Interviewer: What is the target, and where does the binder sit on it?

Designer: It is a phage XkdN-like protein from Veillonella, possibly a single domain of it. The binder, a 125-residue nanobody, sits where a beta strand runs beside helices. All structures and binding effects here are predictions and may be mistaken.

Interviewer: The target sequence is: MSISINELIAKREEINARKAQKLTIETSIGEVVAKKPTASIMAEALGLESNNDQYVVYNCIIEPNLKDKELQQAYECVEPMDIVDKVFDVGEVKAVSTVLIESVGAGKKLNHAIIGEAKK

The starting nanobody, numbered sequentially rather than by an antibody scheme, is: DVQLVESGGGLVQPGGSLRLSCAASGRTLSKFATGWFRQAPGKAREFVVAISRLVKLQDAVSLEGRFTISRDNAKNTVYLQINSLRPEDTAVYYCASGMSTSVSSMAYPEDYEYWGQGTLVTVSS

Computed backbone of the complex, before any changes:
Amino acid sequence: MSISINELIAKREEINARKAQKLTIETSIGEVVAKKPTASIMAEALGLESNNDQYVVYNCIIEPNLKDKELQQAYECVEPMDIVDKVFDVGEVKAVSTVLIESVGAGKKLNHAIIGEAKK
Amino acid sequence: DVQLVESGGGLVQPGGSLRLSCAASGRTLSKFATGWFRQAPGKAREFVVAISRLVKLQDAVSLEGRFTISRDNAKNTVYLQINSLRPEDTAVYYCASGMSTSVSSMAYPEDYEYWGQGTLVTVSS
Repeated sequence: MSISINELIAKREEINARKAQKLTIETSIGEVVAKKPTASIMAEALGLESNNDQYVVYNCIIEPNLKDKELQQAYECVEPMDIVDKVFDVGEVKAVSTVLIESVGAGKKLNHAIIGEAKK
Repeated sequence: DVQLVESGGGLVQPGGSLRLSCAASGRTLSKFATGWFRQAPGKAREFVVAISRLVKLQDAVSLEGRFTISRDNAKNTVYLQINSLRPEDTAVYYCASGMSTSVSSMAYPEDYEYWGQGTLVTVSS
């Protein structure tokens, strides 16, 4: 039933590889490459009063580099994160953010059992 | 009745390339997740790459761009392009189709409903 410590140690490279997976997402500007959100990115996004989706997208997209200063100047960004709403279509930011959040299991329904009940 | 048929496997030399095909009937692949998995002799089936409507998920081991997934909607077929083949890529390659509720589910065999019978790729050592 439960995994042993030795089994978990043996799985460490598999687990680390899964966390390092990258995504290619088809968007209105073409294919973009993203990393999975870290726990820090998720925690910070949840603490924001607004622009949570923009925060996730800004910090997770690695190609194209949305942090490029020349790019941000060309789109007349006041704050660096402004670039997200300038290049992606309305509603697309939410869709991309959702893909990223779901890639780390947020919103996934997990099976469970109460200890002492036989459920099969 | 959903059927998936893999083809394109064979014997290749190291450094070579292969394109595997997964032709589907009974399901429109563009509306579902399609994954490629592989199983070397004596090993567990492992995730290679997957595609959904707008998203491709790759295993970190293939960060060098050696495995590329694509879909031809008109032919209802998903492809796996394997470049720079190495002896450790020798395996039976399976395609699978399932309803994915998240990107993280696309890497798990348990989340796939239908499986092809596999196509063997052998890379000479």

Is this binder improved by K56Y+L57S?

Designer: It appears not; predicted binding worsens. In the starting CDR2, Lys56 makes a backbone hydrogen bond with target Thr24 and a salt bridge with Glu31, while Leu57 rests against target Gln21 and Leu23. The variant gives up both a charge and a hydrophobic side chain, and has no reliable pose. Either loss could matter.

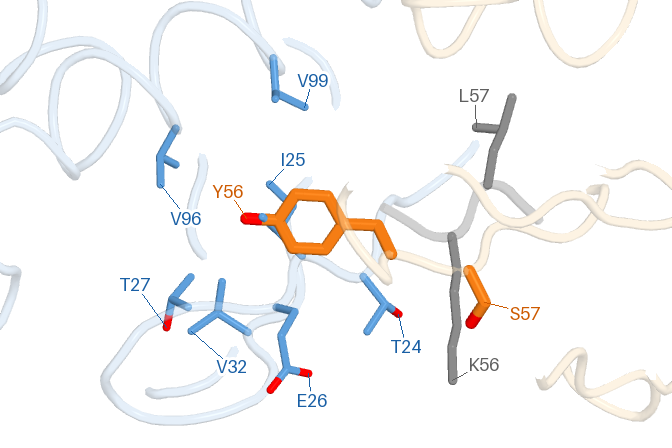
K56Y+L57S overlaid on the earlier pose near target Thr24, Ile25 and Val99, with old side chains gray, new ones orange and target residues blue. Each close-up shows one of several predicted models, with close polar atoms joined by dashes; the text counts only contacts that most of the models share.

Interviewer: For binding, is L57F an upgrade or a downgrade?

Designer: A predicted downgrade, with no dependable placement. Phenylalanine is hydrophobic too, so the spot beside target Gln21 and Leu23 may need leucine's branched shape.

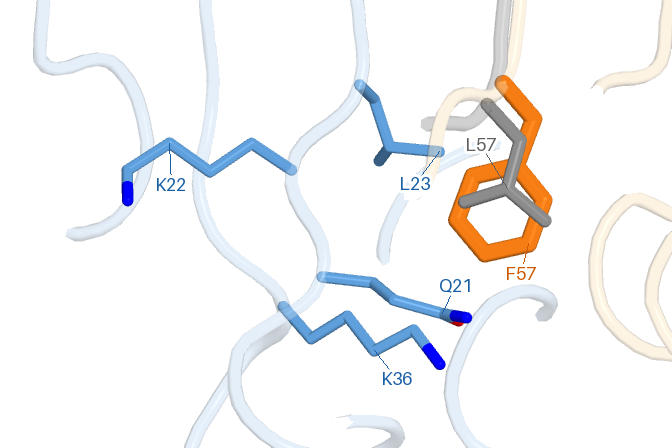
L57F with target Gln21, Lys22, Leu23 and Lys36.

Interviewer: Is K56R a neutral change?

Designer: Yes, about neutral in the prediction. Arginine keeps the backbone bond to target Thr24 and the salt bridge to Glu31. It also leans on Thr24, without evident benefit, so the starting design remains the current lead.

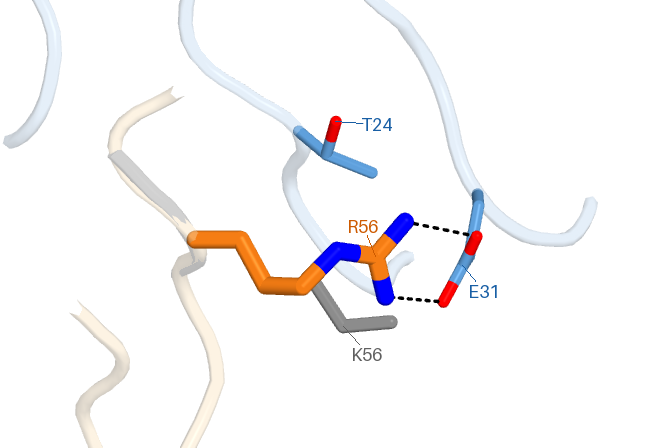
K56R with target Thr24 and Glu31.

Interviewer: Does L57N+S105D improve the binder?

Designer: Apparently not; modelled binding worsens and the pose becomes uncertain. Ser105, in CDR3, has no steady target contact to lose. I suspect the polar replacement for Leu57, although the added negative charge could contribute.

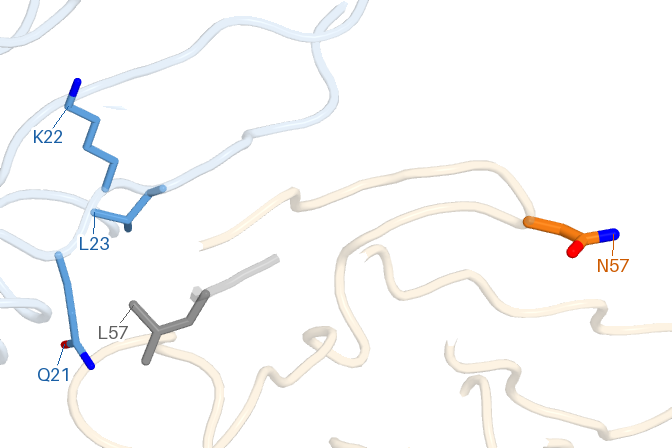
L57N overlaid on the earlier pose, with target Gln21, Lys22 and Leu23.

Interviewer: Is S105E+Y108R an upgrade or a downgrade?

Designer: A computed downgrade, with no convincing pose. In the current lead, CDR3's Tyr108 lies against target Arg18. Replacing that ring with arginine could bring like charges together, but Glu105 is not tested separately.

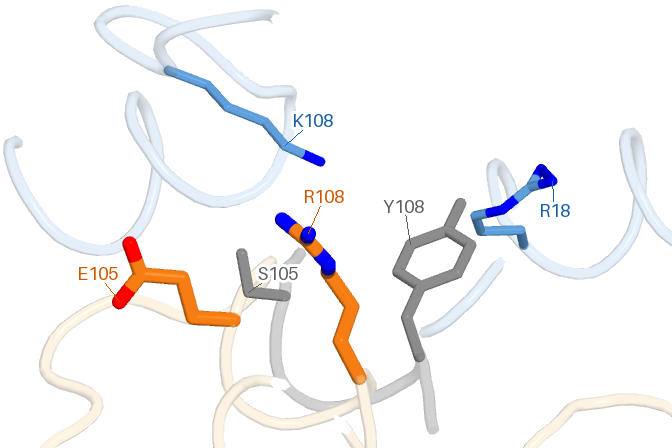
S105E+Y108R with target Arg18 and Lys108.

Interviewer: Is V103I neutral for binding?

Designer: No, it is predicted to be detrimental. Val103 in CDR3 touches target Leu23 and Ser103. Isoleucine adds just one carbon, yet the design has no trustworthy pose, and the contacts don't explain why.

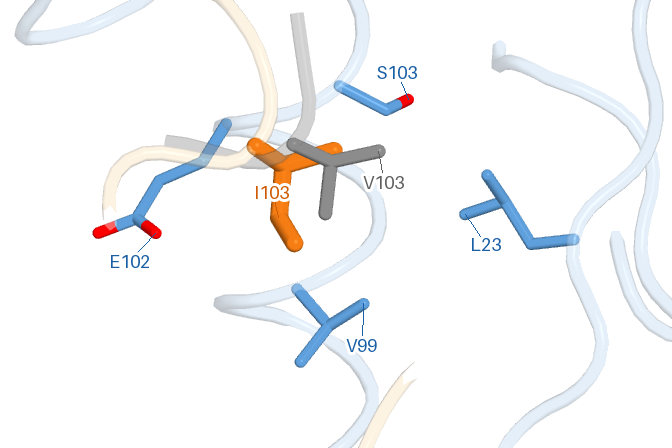
V103I with target Leu23, Val99, Glu102 and Ser103.

Interviewer: Is the binder improved by A107S?

Designer: It appears so in the prediction, and this becomes the current lead. Ala107 in CDR3 only grazes target Gln21. Serine hydrogen-bonds to target Arg18 through both backbone and side chain, so a small hydroxyl seems to suit this polar patch. Framework Ala60 also gains contact with target Lys22.

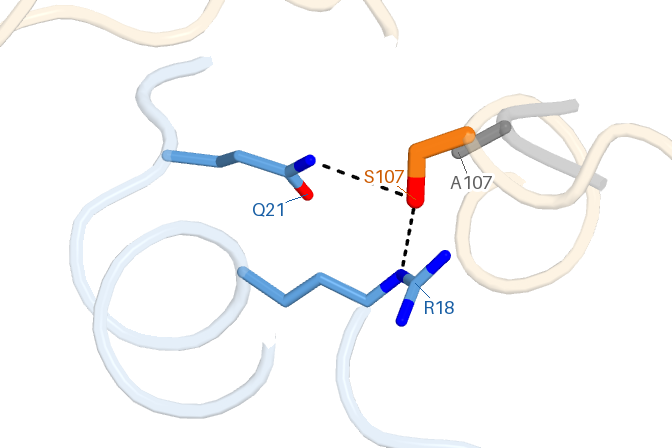
A107S with target Arg18 and Gln21.

Interviewer: Is L54K+K56R an upgrade or a downgrade?

Designer: A predicted upgrade, so both join A107S in the current lead. In CDR2, Lys54 keeps leucine's backbone bond to target Glu26 and now also lies against that acidic residue. Arg56 retains lysine's contacts, while binder Val103 loses touch with target Leu23. K56R's earlier neutrality hints at position 54, but L54K is never tested alone.

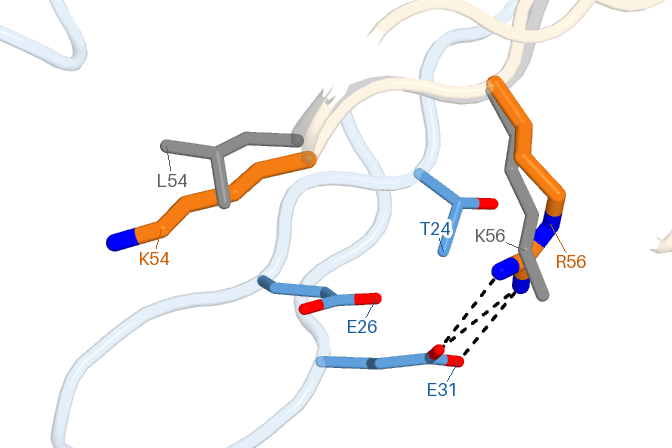
L54K+K56R with target Thr24, Glu26 and Glu31.

Interviewer: Is D59Y+Y108K a neutral change?

Designer: No, it is strongly detrimental in the model, with no settled pose. The current lead's Asp59, in CDR2, hydrogen-bonds to target Gln21, and Tyr108 meets target Arg18. A bulky ring at 59 or a positive charge at 108 could each disrupt this region.

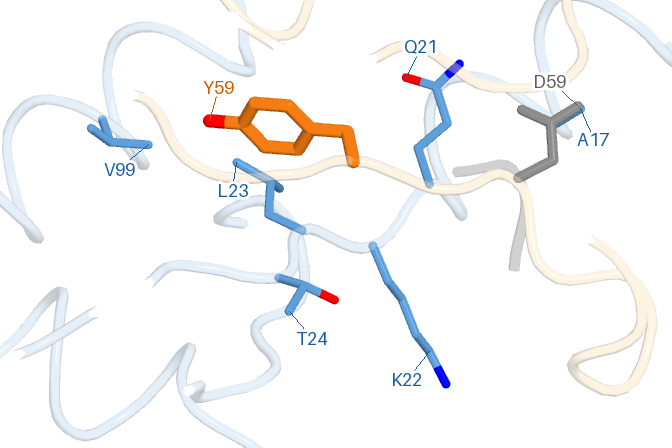
D59Y overlaid on the earlier pose, near target Ala17, Gln21 and Lys22.

Interviewer: Does L57H improve the binder?

Designer: It appears not; predicted binding falls sharply and no clear placement emerges. Histidine's flat, polar ring is probably a poor substitute for leucine against target Gln21 and Leu23.

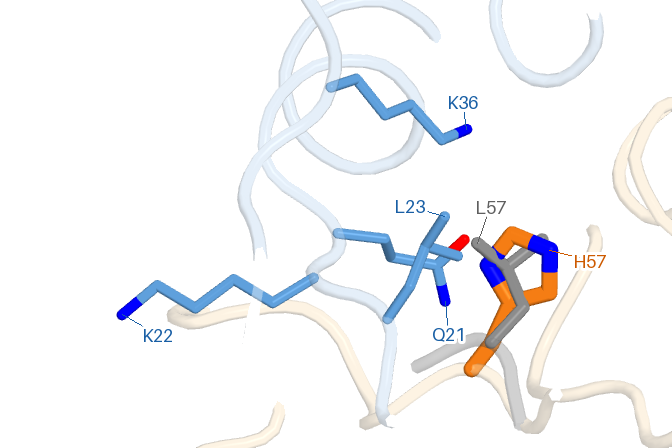
L57H with target Gln21, Lys22, Leu23 and Lys36.

Interviewer: Is R56Y+D59Y an upgrade or a downgrade?

Designer: A large predicted downgrade, without a reliable pose. Tyrosine cannot reproduce Arg56's salt bridge to target Glu31, and Asp59's bond to target Gln21 is at risk too. Their shares can't be separated.

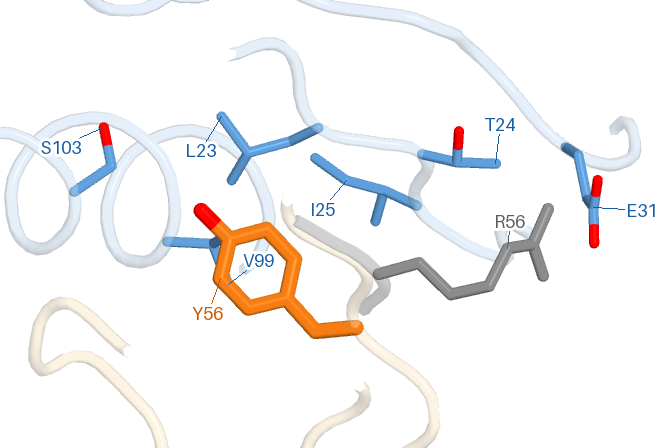
R56Y overlaid on the earlier pose, near target Thr24, Ile25 and Glu31.

Interviewer: Is V103Y+D111E neutral?

Designer: No, the prediction is that it's detrimental. Tyr103 keeps valine's contact with target Ser103 and also reaches Val99. However, CDR3's Asp111 has a salt bridge to target Lys108, whereas Glu111 makes no steady contact. Keeping the charge while lengthening the side chain may spoil the geometry, though the tyrosine could also cost something.

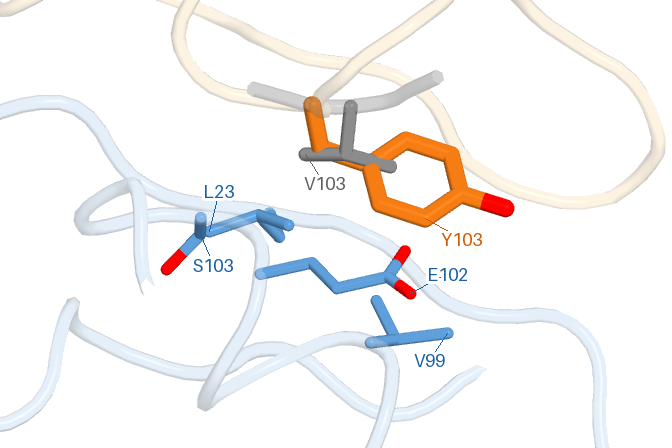
V103Y with target Leu23, Val99, Glu102 and Ser103.

Interviewer: Is the binder improved by R56L?

Designer: It appears not; expected binding is far worse, and the pose is unresolved. Leucine could in principle keep the backbone bond to target Thr24, but it cannot pair with Glu31. This single substitution suggests that the long, positive side chain matters.

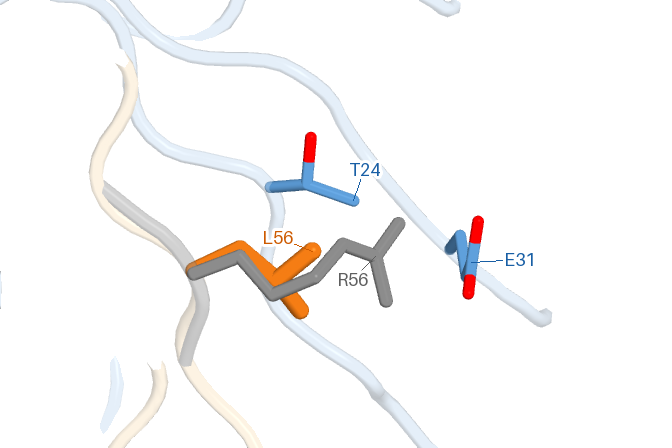
R56L with target Thr24 and Glu31.

Interviewer: Is L57G an upgrade or a downgrade?

Designer: A steep computed downgrade, with no dependable pose. Glycine leaves no side chain to cover target Gln21 and Leu23, and its flexibility may loosen CDR2.

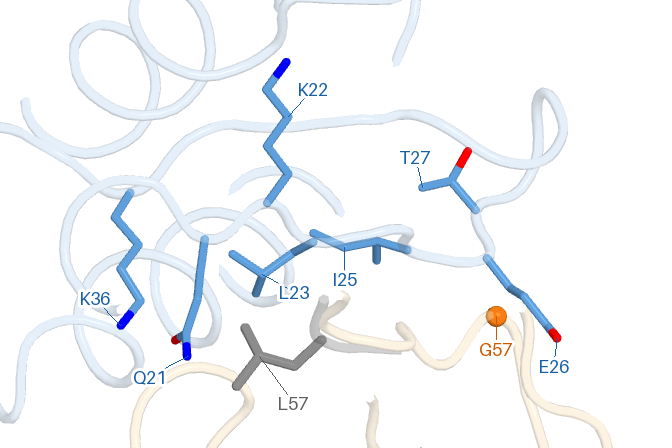
L57G overlaid on the earlier pose, near target Gln21, Lys22 and Leu23.

Interviewer: Is Q58S+V103I a neutral change?

Designer: No, it is predicted to be beneficial, and both enter the current lead. Ser58 in CDR2 keeps glutamine's backbone bond to target Lys22. Ile103 still touches target Ser103, and adds packing and a backbone hydrogen bond with Glu102. Binder Arg53 gains a salt bridge to Glu102 too. V103I alone does worse in the starting design, so its effect may depend on Ser58 or the intervening substitutions.

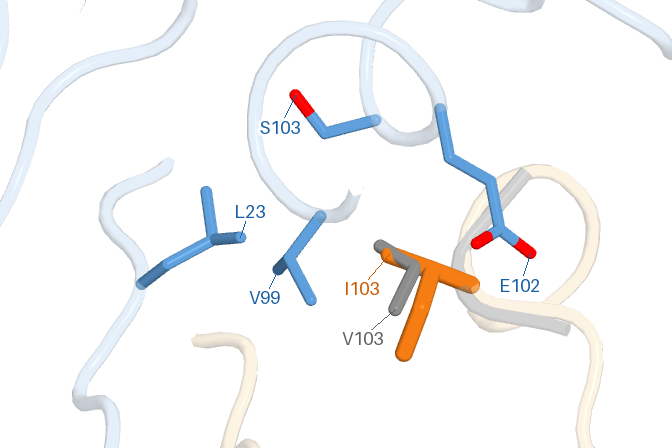
V103I with target Leu23, Val99, Glu102 and Ser103.

Interviewer: Does K54N improve the binder?

Designer: It appears not; predicted binding hardly changes, so Lys54 stays. Asparagine preserves the backbone pairing with target Glu26 and trades lysine's packing for a hydrogen bond to that residue's backbone. A positive charge seems unnecessary here.

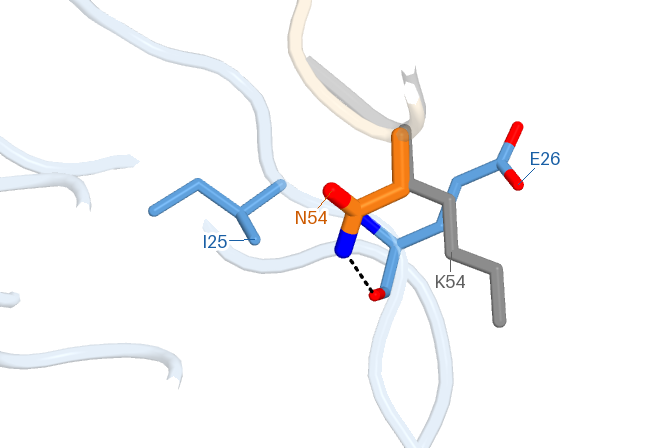
K54N with target Ile25 and Glu26.

Interviewer: Is R56N+Y108E an upgrade or a downgrade?

Designer: A large modelled downgrade, with no credible pose. Asparagine cannot form Arg56's salt bridge with target Glu31. Glutamate might seem a good partner for target Arg18, but it replaces the ring resting there, and the paired substitution hides its own effect.

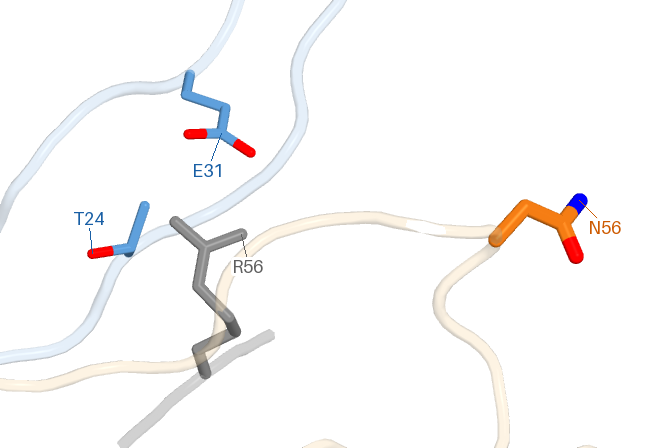
R56N overlaid on the earlier pose, with target Thr24 and Glu31.

Interviewer: Which design is best overall?

Designer: The one carrying L54K+K56R+Q58S+V103I+A107S. It is predicted to bind far better than the start, with moderate confidence in its interface.

Its sequence is: DVQLVESGGGLVQPGGSLRLSCAASGRTLSKFATGWFRQAPGKAREFVVAISRKVRLSDAVSLEGRFTISRDNAKNTVYLQINSLRPEDTAVYYCASGMSTSISSMSYPEDYEYWGQGTLVTVSS

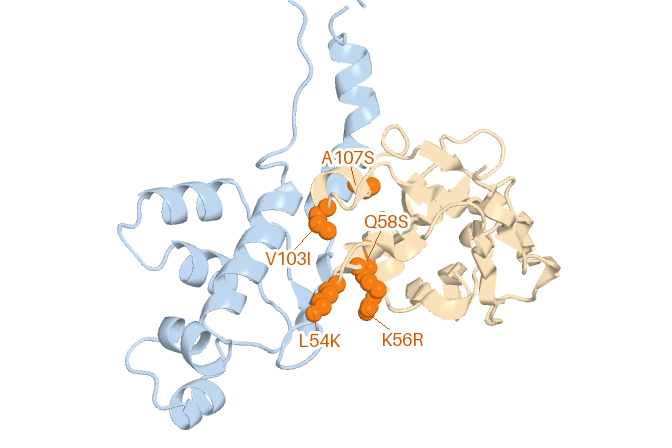
The final complex, with the target pale blue, the binder pale orange and side chains that differ from the start as orange spheres.

Interviewer: What does this target want from a binder?

Designer: The predictions favor a CDR2 that pairs with the target's strand, using backbone bonds from binder positions 54, 56 and 58 to target Glu26, Thr24 and Lys22. Position 54 accepts lysine or asparagine, while 56 prefers arginine or lysine, facing Glu31. Leu57 covers target Gln21 and Leu23, and Val55 meets target Leu23, Ile25 and Val99.

Around that core, they favor serine at binder 107 and tyrosine at 108 beside target Arg18, and aspartate at 111 for target Lys108. In the final context, binder Ile103 and Arg53 engage target Glu102.

They argue against removing the charge at 56 or replacing Leu57 with a ring, a polar residue or glycine. Charged residues at binder 108, tyrosine at 59 and glutamate at 111 also look risky, though that evidence comes only from paired substitutions.